Side chains at the interface of a nanobody and an EVE domain

How does a binder hold a surface made largely of loops, where acidic and basic side chains lie among a few hydrophobic ones? Polar groups that give up water need new partners, and any charge the binder brings must suit its neighbours. This is the problem a nanobody faces on the target here, an EVE domain-containing protein.

Target sequence: MPYLLKTEPDVYSIDDLERDRETIWDGVGNPQAVGYLARMPIGEMLVIYHTSGEKRATGLAKCVAVNAENPKVPEVRIRFVKKLKTPRTLAGMKEMKLFAESPLVRQGRLGVVPLTAAQYEWIAGQ

Starting nanobody: QVQLVETGGGLVQPGGSLRLSCTASGFTSNFKIMNWVRQAPGKGLEWLSGIRTKDDTPYYADSVKGRFTISRDNAKNTLYLQMNSLQPDDTAVYFCARAMLILGVVEFAYWGQGTQVTVSS

Structure prediction before any mutation:
């Protein structure tokens, strides 16, 4: 099950991830989102989403390691995959039946969002 | 176990200054931003300031811009908030917090116990 990871681009953008190649995805506090990180499979595909004034999916990443010895404080390492040529906006996704039941549309404060395979493929399809 | 400990609060007269400290221990995670928030009596949490750990770029809420200065000592894993020109409406419990972040949104992974700041004649 792919996931979408929200980040503030002024703090950490897809360009920062590209430069670093890998990072620990830290700072997630919502218990639901923490649960997703703690159980994330290695190799899972990820969408990087810029919040605030951008509100769009901007890139892809991959889960390469998970330390969930304490499942309330999981450490997930992600690796840059690519930038999207056509970023997918929240406004565009809100108009699609494909995303109607997504927490991306229904839970604006959830920072780690599960995606269906179809949702992931539509975002990543360039 | 992750711990955040705030210190430096106290009683101060209007116009006074305080410097808060926050020491993080028990983890080696790569934090992207560290923050100060406060909670005044009977109010919700208010984000005040953040510092981007990569390059120490500071961010401020309009309510404190020009009066408060955020900084950190990377070697000591310590975050500071210098507060000048304090007024009675700055009275609150002040917390440091770490989160993956939407600036100005108070949803953080870790909190300290807080330190009380009281501004009164």
């Amino acid at each position: 099950m792919p996931y979408l990871l929200k980040t503030e681009p002024d703090v950490y953008s897809i360009d920062d991830l590209e430069r670093d190649r890998e990072t620990i995805w830290d700072g997630v506090g919502n218990p639901q989102a923490v649960g997703y990180l703690a159980r994330m499979p290695i190799g899972e595909m990820l969408v990087i989403y810029h919040t605030s004034g951008e509100k769009r999916a901007t890139g892809l990443a991959k889960c390469v390691a998970v330390n969930a010895e304490n499942p309330k404080v999981p450490e997930v390492r992600i690796r840059f995959v690519k930038k999207l040529k056509t970023p997918r906006t929240l406004a565009g996704m809100k108009e699609m039946k494909l995303f109607a039941e997504s927490p991306l549309v229904r839970q604006g404060r959830l920072g780690v969002v599960p995606l269906t395979a179809a949702q992931y493929e539509w975002i990543a399809g360039q | 176990q992750v711990q955040l400990v705030e210190t430096g609060g106290g009683l101060v007269q209007p116009g006074g200054s305080l410097r808060l400290s926050c020491t993080a221990s028990g983890f080696t995670s790569n934090f992207k931003i560290m923050n100060w928030v406060r909670q005044a009596p009977g109010k919700g949490l208010e984000w005040l300031s953040g510092i981007r750990t990569k390059d120490d770029t500071p961010y401020y809420a309009d309510s404190v811009k020009g009066r408060f200065t955020i900084s950190r000592d990377n070697a000591k894993n310590t975050l500071y908030l210098q507060m000048n020109s304090l007024q009675p409406d700055d009275t609150a419990v002040y917390f440091c917090a770490r989160a993956m972040l939407i600036l100005g949104v108070v949803e953080f992974a870790y909190w300290g116990q807080g330190t009380q700041v009281t501004v009164s004649s």

Structures and outcomes alike come from comparing computed models of the interface, not from measurement. Numbering is sequential along each chain, without an antibody scheme. Each round makes its swaps in the binder's parent sequence, the best design so far.

Does the R98F variant bind more tightly than the starting design? No, it is predicted to bind less tightly. The binder's R98, in CDR3, rests against target D26 and forms a salt bridge with it. Phenylalanine cannot pair with that charge, which may matter in this parent, and the variant has no reliable placement.

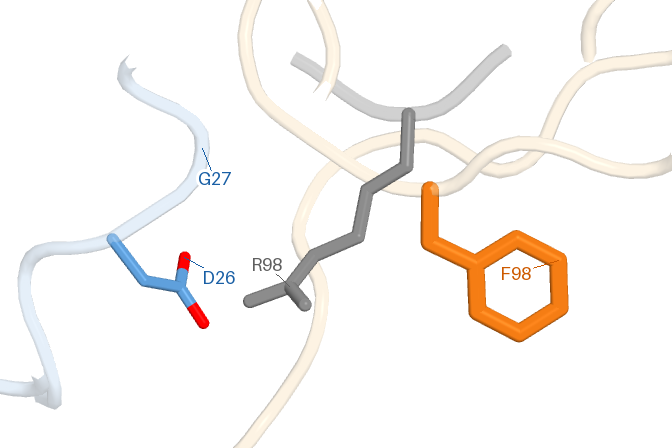
R98F near target D26 and G27, with the old side chain gray, the new one orange and target residues blue. In every panel, a dashed line is a polar contact in that particular model; the description keeps to bonds found in a majority of the models.

Does R98I enhance binding? No, it greatly reduces predicted binding. Isoleucine also gives up the salt bridge to target D26. With no dependable model of the complex, contacts cannot explain why it costs more than phenylalanine.

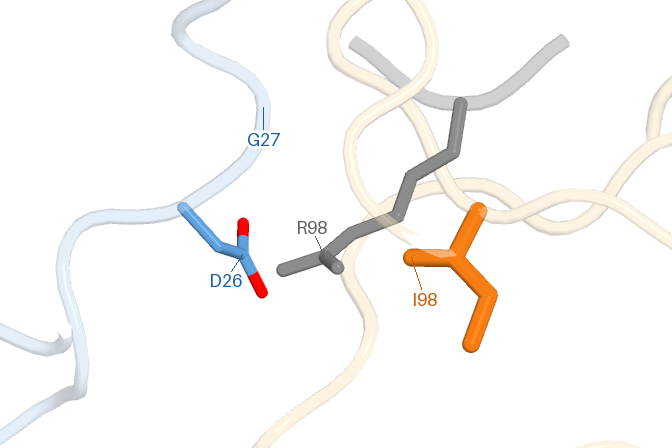
R98I beside target D26 and G27.

Is the A109D variant worse at binding than the parent sequence? Yes, it is predicted to be far worse. The binder's small A109, in CDR3, lies against target G27. The new arrangement is uncertain, but aspartate may crowd that spot or bring a like charge too near target D26.

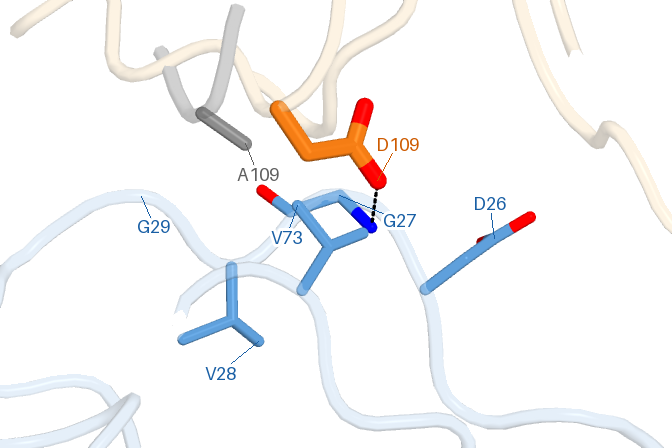
A109D with target D26 through G29 and V73.

Does K32R+Y110F weaken or strengthen the grip? It sharply weakens the modelled grip. In CDR1, binder K32 touches target Y12 and T23, hydrogen-bonds to T23, I24 and D26, and pairs with the charge of D26. In CDR3, binder Y110 leans on target V73. Arginine keeps the charge but alters its geometry, while phenylalanine drops a hydroxyl. Their contacts are unresolved, and neither swap can be blamed alone.

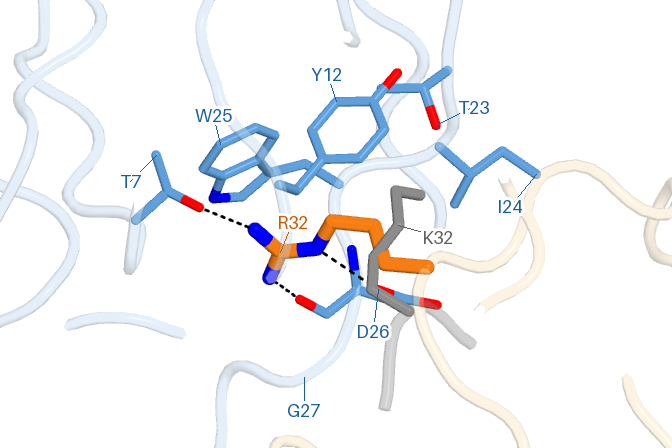
K32R among target residues including Y12, T23, I24 and D26.

Does N30D+R98Y bind more tightly than the parent sequence? No, less tightly, by prediction. Binder N30, in CDR1, only grazes target I24 and D26. The pair adds an acid near D26 and removes the bridging arginine, so charge may be the trouble, though no clear pose emerges and the effects cannot be separated.

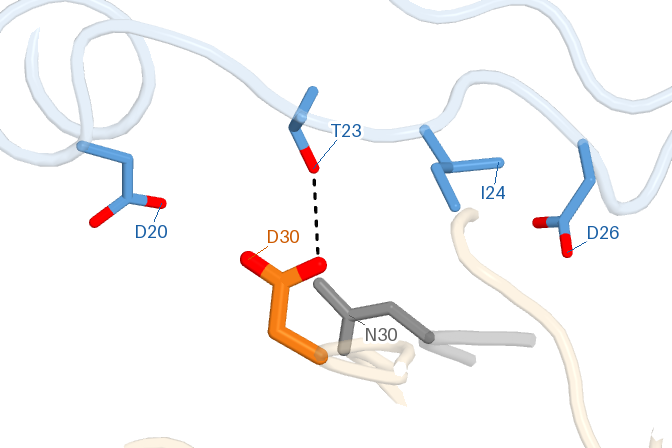
N30D near target D20, T23, I24 and D26.

Does K32F enhance binding? No, computed binding falls steeply, and the binder's placement is uncertain. A phenyl ring might still lie against target Y12, but it cannot replace lysine's side-chain hydrogen bonds or charge. Hydrophobic bulk seems insufficient here.

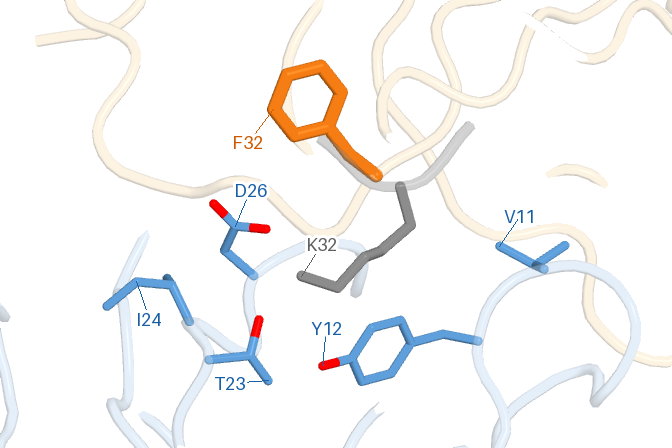
K32F with target V11, Y12, T23, I24 and D26.

Is A99S worse at binding than the parent sequence? Yes, far worse in the prediction. Binder A99, in CDR3, only brushes target G27, and serine's contacts cannot be assigned. So slight a contact does not explain the loss; perhaps the loop has no room for a hydroxyl.

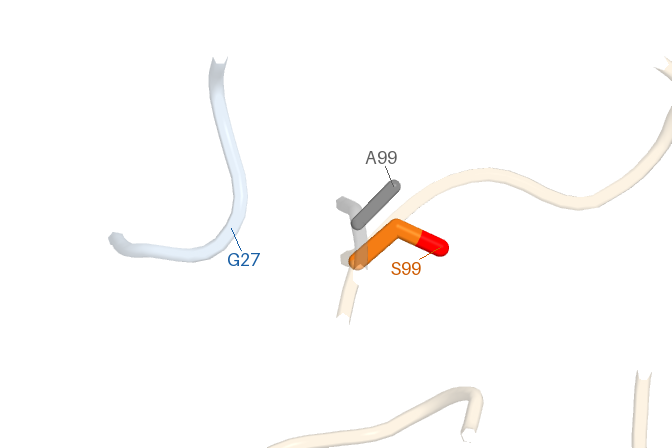
A99S beside target G27.

Does F31I+K32G loosen or tighten the hold? It is predicted to loosen it greatly, leaving no trustworthy pose. Binder F31, in CDR1, scarcely meets target D26, whereas glycine at 32 removes a well-connected side chain. The missing lysine is the likelier cause, but this round does not isolate it.

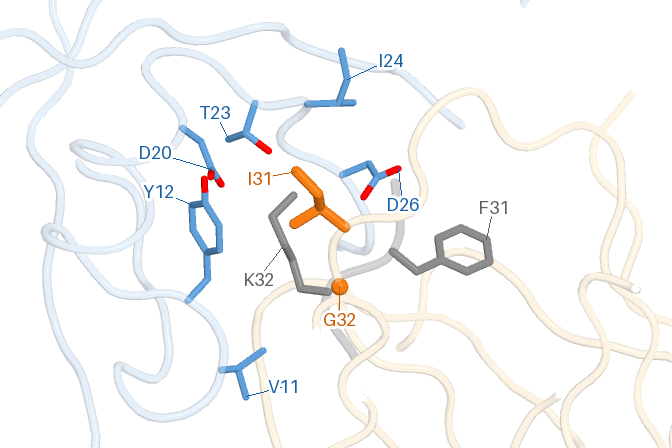
F31I+K32G near target residues including Y12, T23, I24 and D26.

Does L101T bind more tightly than the parent sequence? No, it is expected to bind less tightly. Binder L101, in CDR3, makes only glancing contact with target E8, and the smaller, more polar threonine cannot be placed reliably. The contacts leave this loss unexplained. The starting design remains the parent sequence.

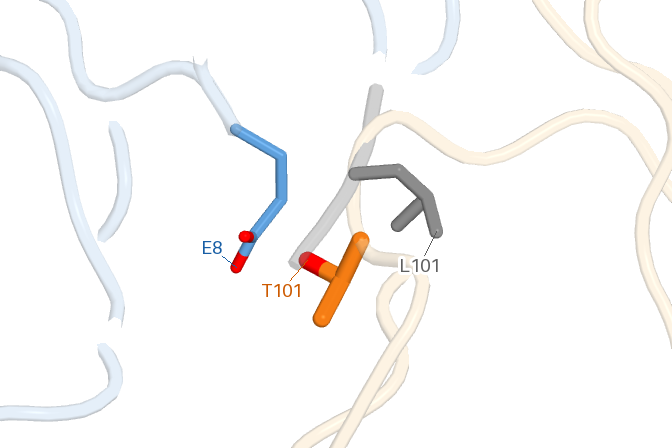
L101T beside target E8.

Does F31W+A99G enhance binding? Yes, it enhances predicted binding, and both swaps are carried forward. Binder W31 has no steady target contact, and G99 just brushes target G27, as alanine did. Elsewhere, binder E107 and A109 gain backbone-to-backbone hydrogen bonds with target G29 and G27, respectively. Binder K32 meanwhile loses its packing on target T23 and both its hydrogen bond and salt bridge to D26. The loops may be settling differently, though neither swap earns the credit alone.

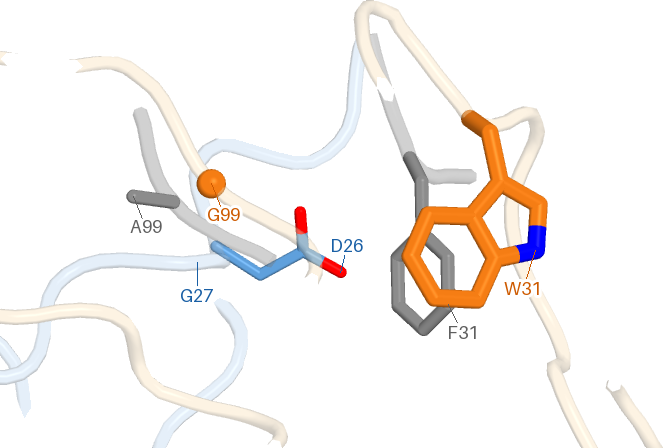
F31W+A99G with target D26 and G27.

Is L103G worse at binding than this new parent sequence? No, it is predicted to be far better, and it is kept. Binder L103, in CDR3, presses against target G108, while glycine only grazes target R109. Less contact does not itself explain the gain. Removing bulk or freeing the backbone may let the rest of CDR3 fit more closely.

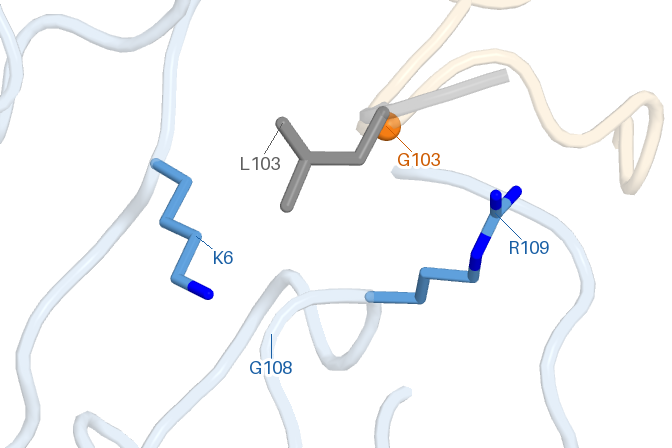
L103G near target K6, G108 and R109.

Does K32G+G104L weaken or strengthen the grip? It greatly weakens the computed grip, and no convincing complex results. Binder K32 had still been touching target Y12 and hydrogen-bonding to T23 and the I24 backbone, while G104, in the binder's CDR3, had no steady partner. Losing the lysine, adding bulk to the loop, or both could be responsible.

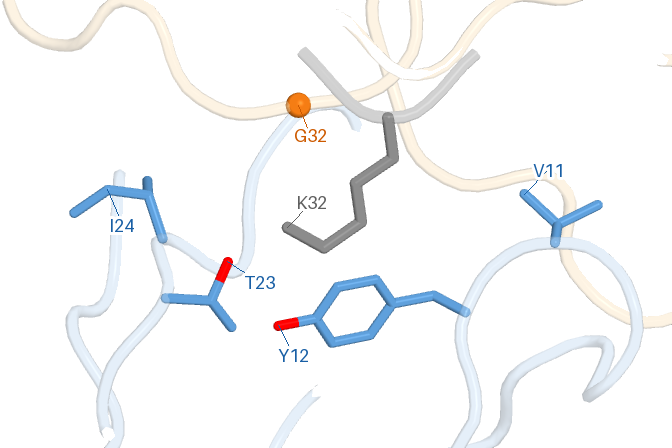
K32G with target V11, Y12, T23 and I24.

Does R52Q bind more tightly than the parent sequence? No, far less tightly, as modelled. Binder R52, in CDR2, hydrogen-bonds to the backbone of target D10 and lies against V11. Glutamine's position is uncertain, but being shorter and neutral, it may miss those contacts and suit this acidic loop less well.

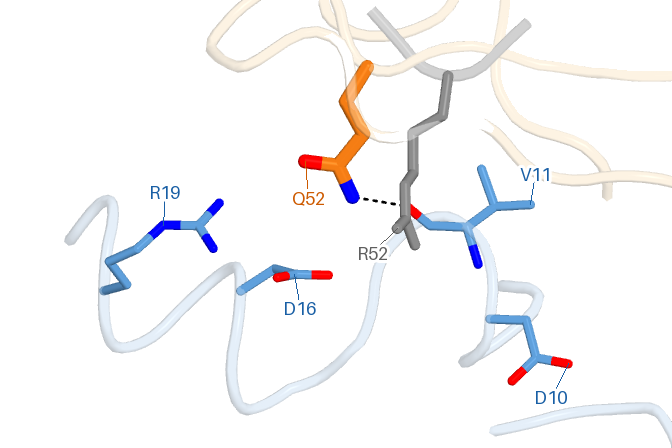
R52Q near target D10, V11, D16 and R19.

Does R98I enhance binding in the present parent sequence? Yes, it enhances predicted binding and is carried forward. Binder R98 still forms a salt bridge with target D26 but no longer packs against it, and isoleucine merely skims target G27. The same swap is very costly in the starting design. Plausibly, the added CDR3 backbone bonds make the bridge dispensable, although the contacts do not show why isoleucine is better.

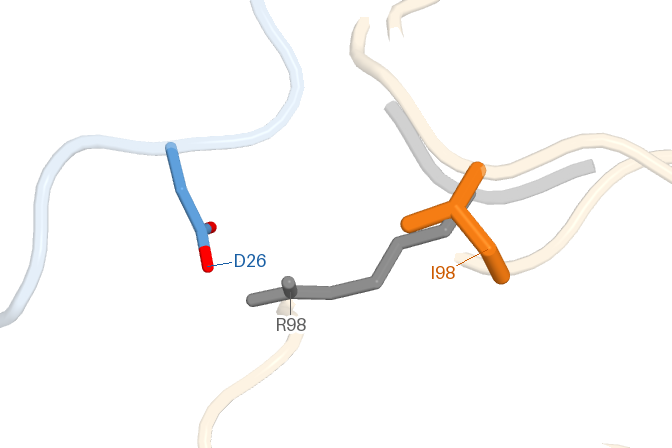
R98I beside target D26.

Is K32G alone worse at binding than the parent sequence? Yes, it is predicted to be far worse, with no settled pose. In the parent, binder K32 lies against target Y12 and T23 and hydrogen-bonds to T23 and the I24 backbone. This round isolates the side chain, which appears to matter even without its salt bridge.

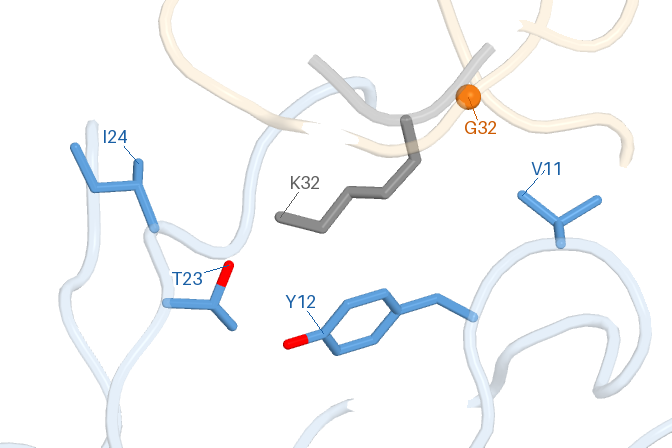
K32G near target V11, Y12, T23 and I24.

Does W31H weaken or strengthen the hold? It is expected to weaken it greatly. Binder W31 hardly reaches target D26, and the histidine variant cannot be positioned with confidence, so direct contacts offer no explanation. A large hydrophobic ring may support CDR1 in a way that the smaller, polar histidine cannot.

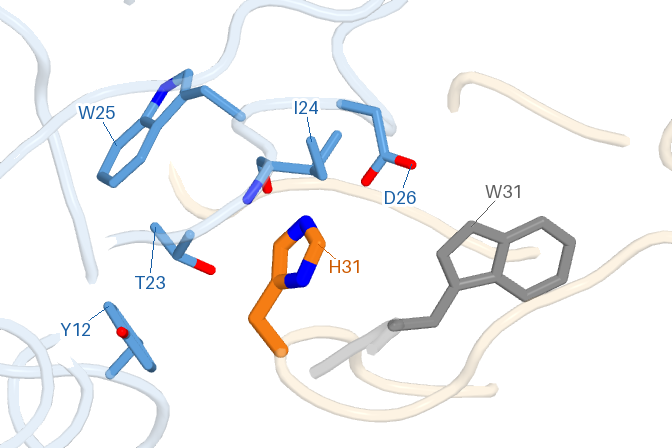
W31H laid onto the earlier design's pose, with target Y12 and T23 through D26.

The best design overall is F31W+R98I+A99G+L103G, which is predicted to bind far better than the start and has a confidently modelled interface.

Its sequence: QVQLVETGGGLVQPGGSLRLSCTASGFTSNWKIMNWVRQAPGKGLEWLSGIRTKDDTPYYADSVKGRFTISRDNAKNTLYLQMNSLQPDDTAVYFCAIGMLIGGVVEFAYWGQGTQVTVSS

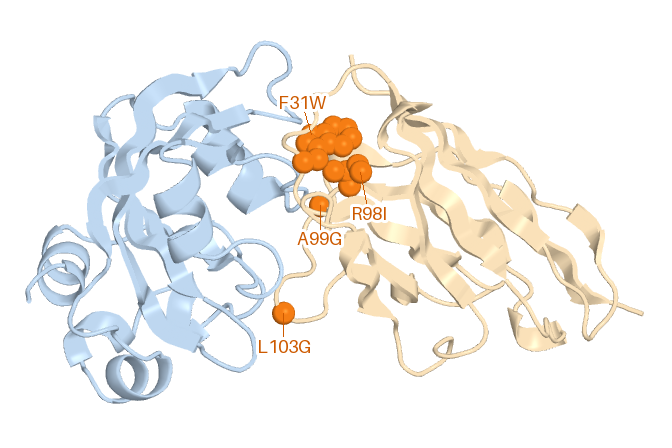
The whole final complex, with the target pale blue, the binder pale orange and side chains that differ from the start as orange spheres.

What does this target want from a binder? The predictions favor long, basic hydrogen-bond donors at two positions: K32 against target Y12, T23 and I24, and R52 against target D10 and V11. They also favor a CDR3 whose backbone, at E107 and A109, pairs with target G29 and G27. Around these, binder I33 and M100 cover target V11, while binder I102, V105 and Y110 meet target K6, R109 and V73, respectively. Binder Y59 bonds to the target's D10 backbone and binder K54 pairs with target D16, though no round tests these surrounding contacts alone.

Within the binder's loops, the predictions favor glycine at 103, tryptophan at 31 together with glycine at 99, and isoleucine at 98 with those in place. They disfavor replacing K32 or R52, placing an acid at 109, and introducing the polar side chains tried at 31, 99 and 101. Removing the charge at 98 is disfavored in the starting sequence, so that position must be judged together with the loops around it.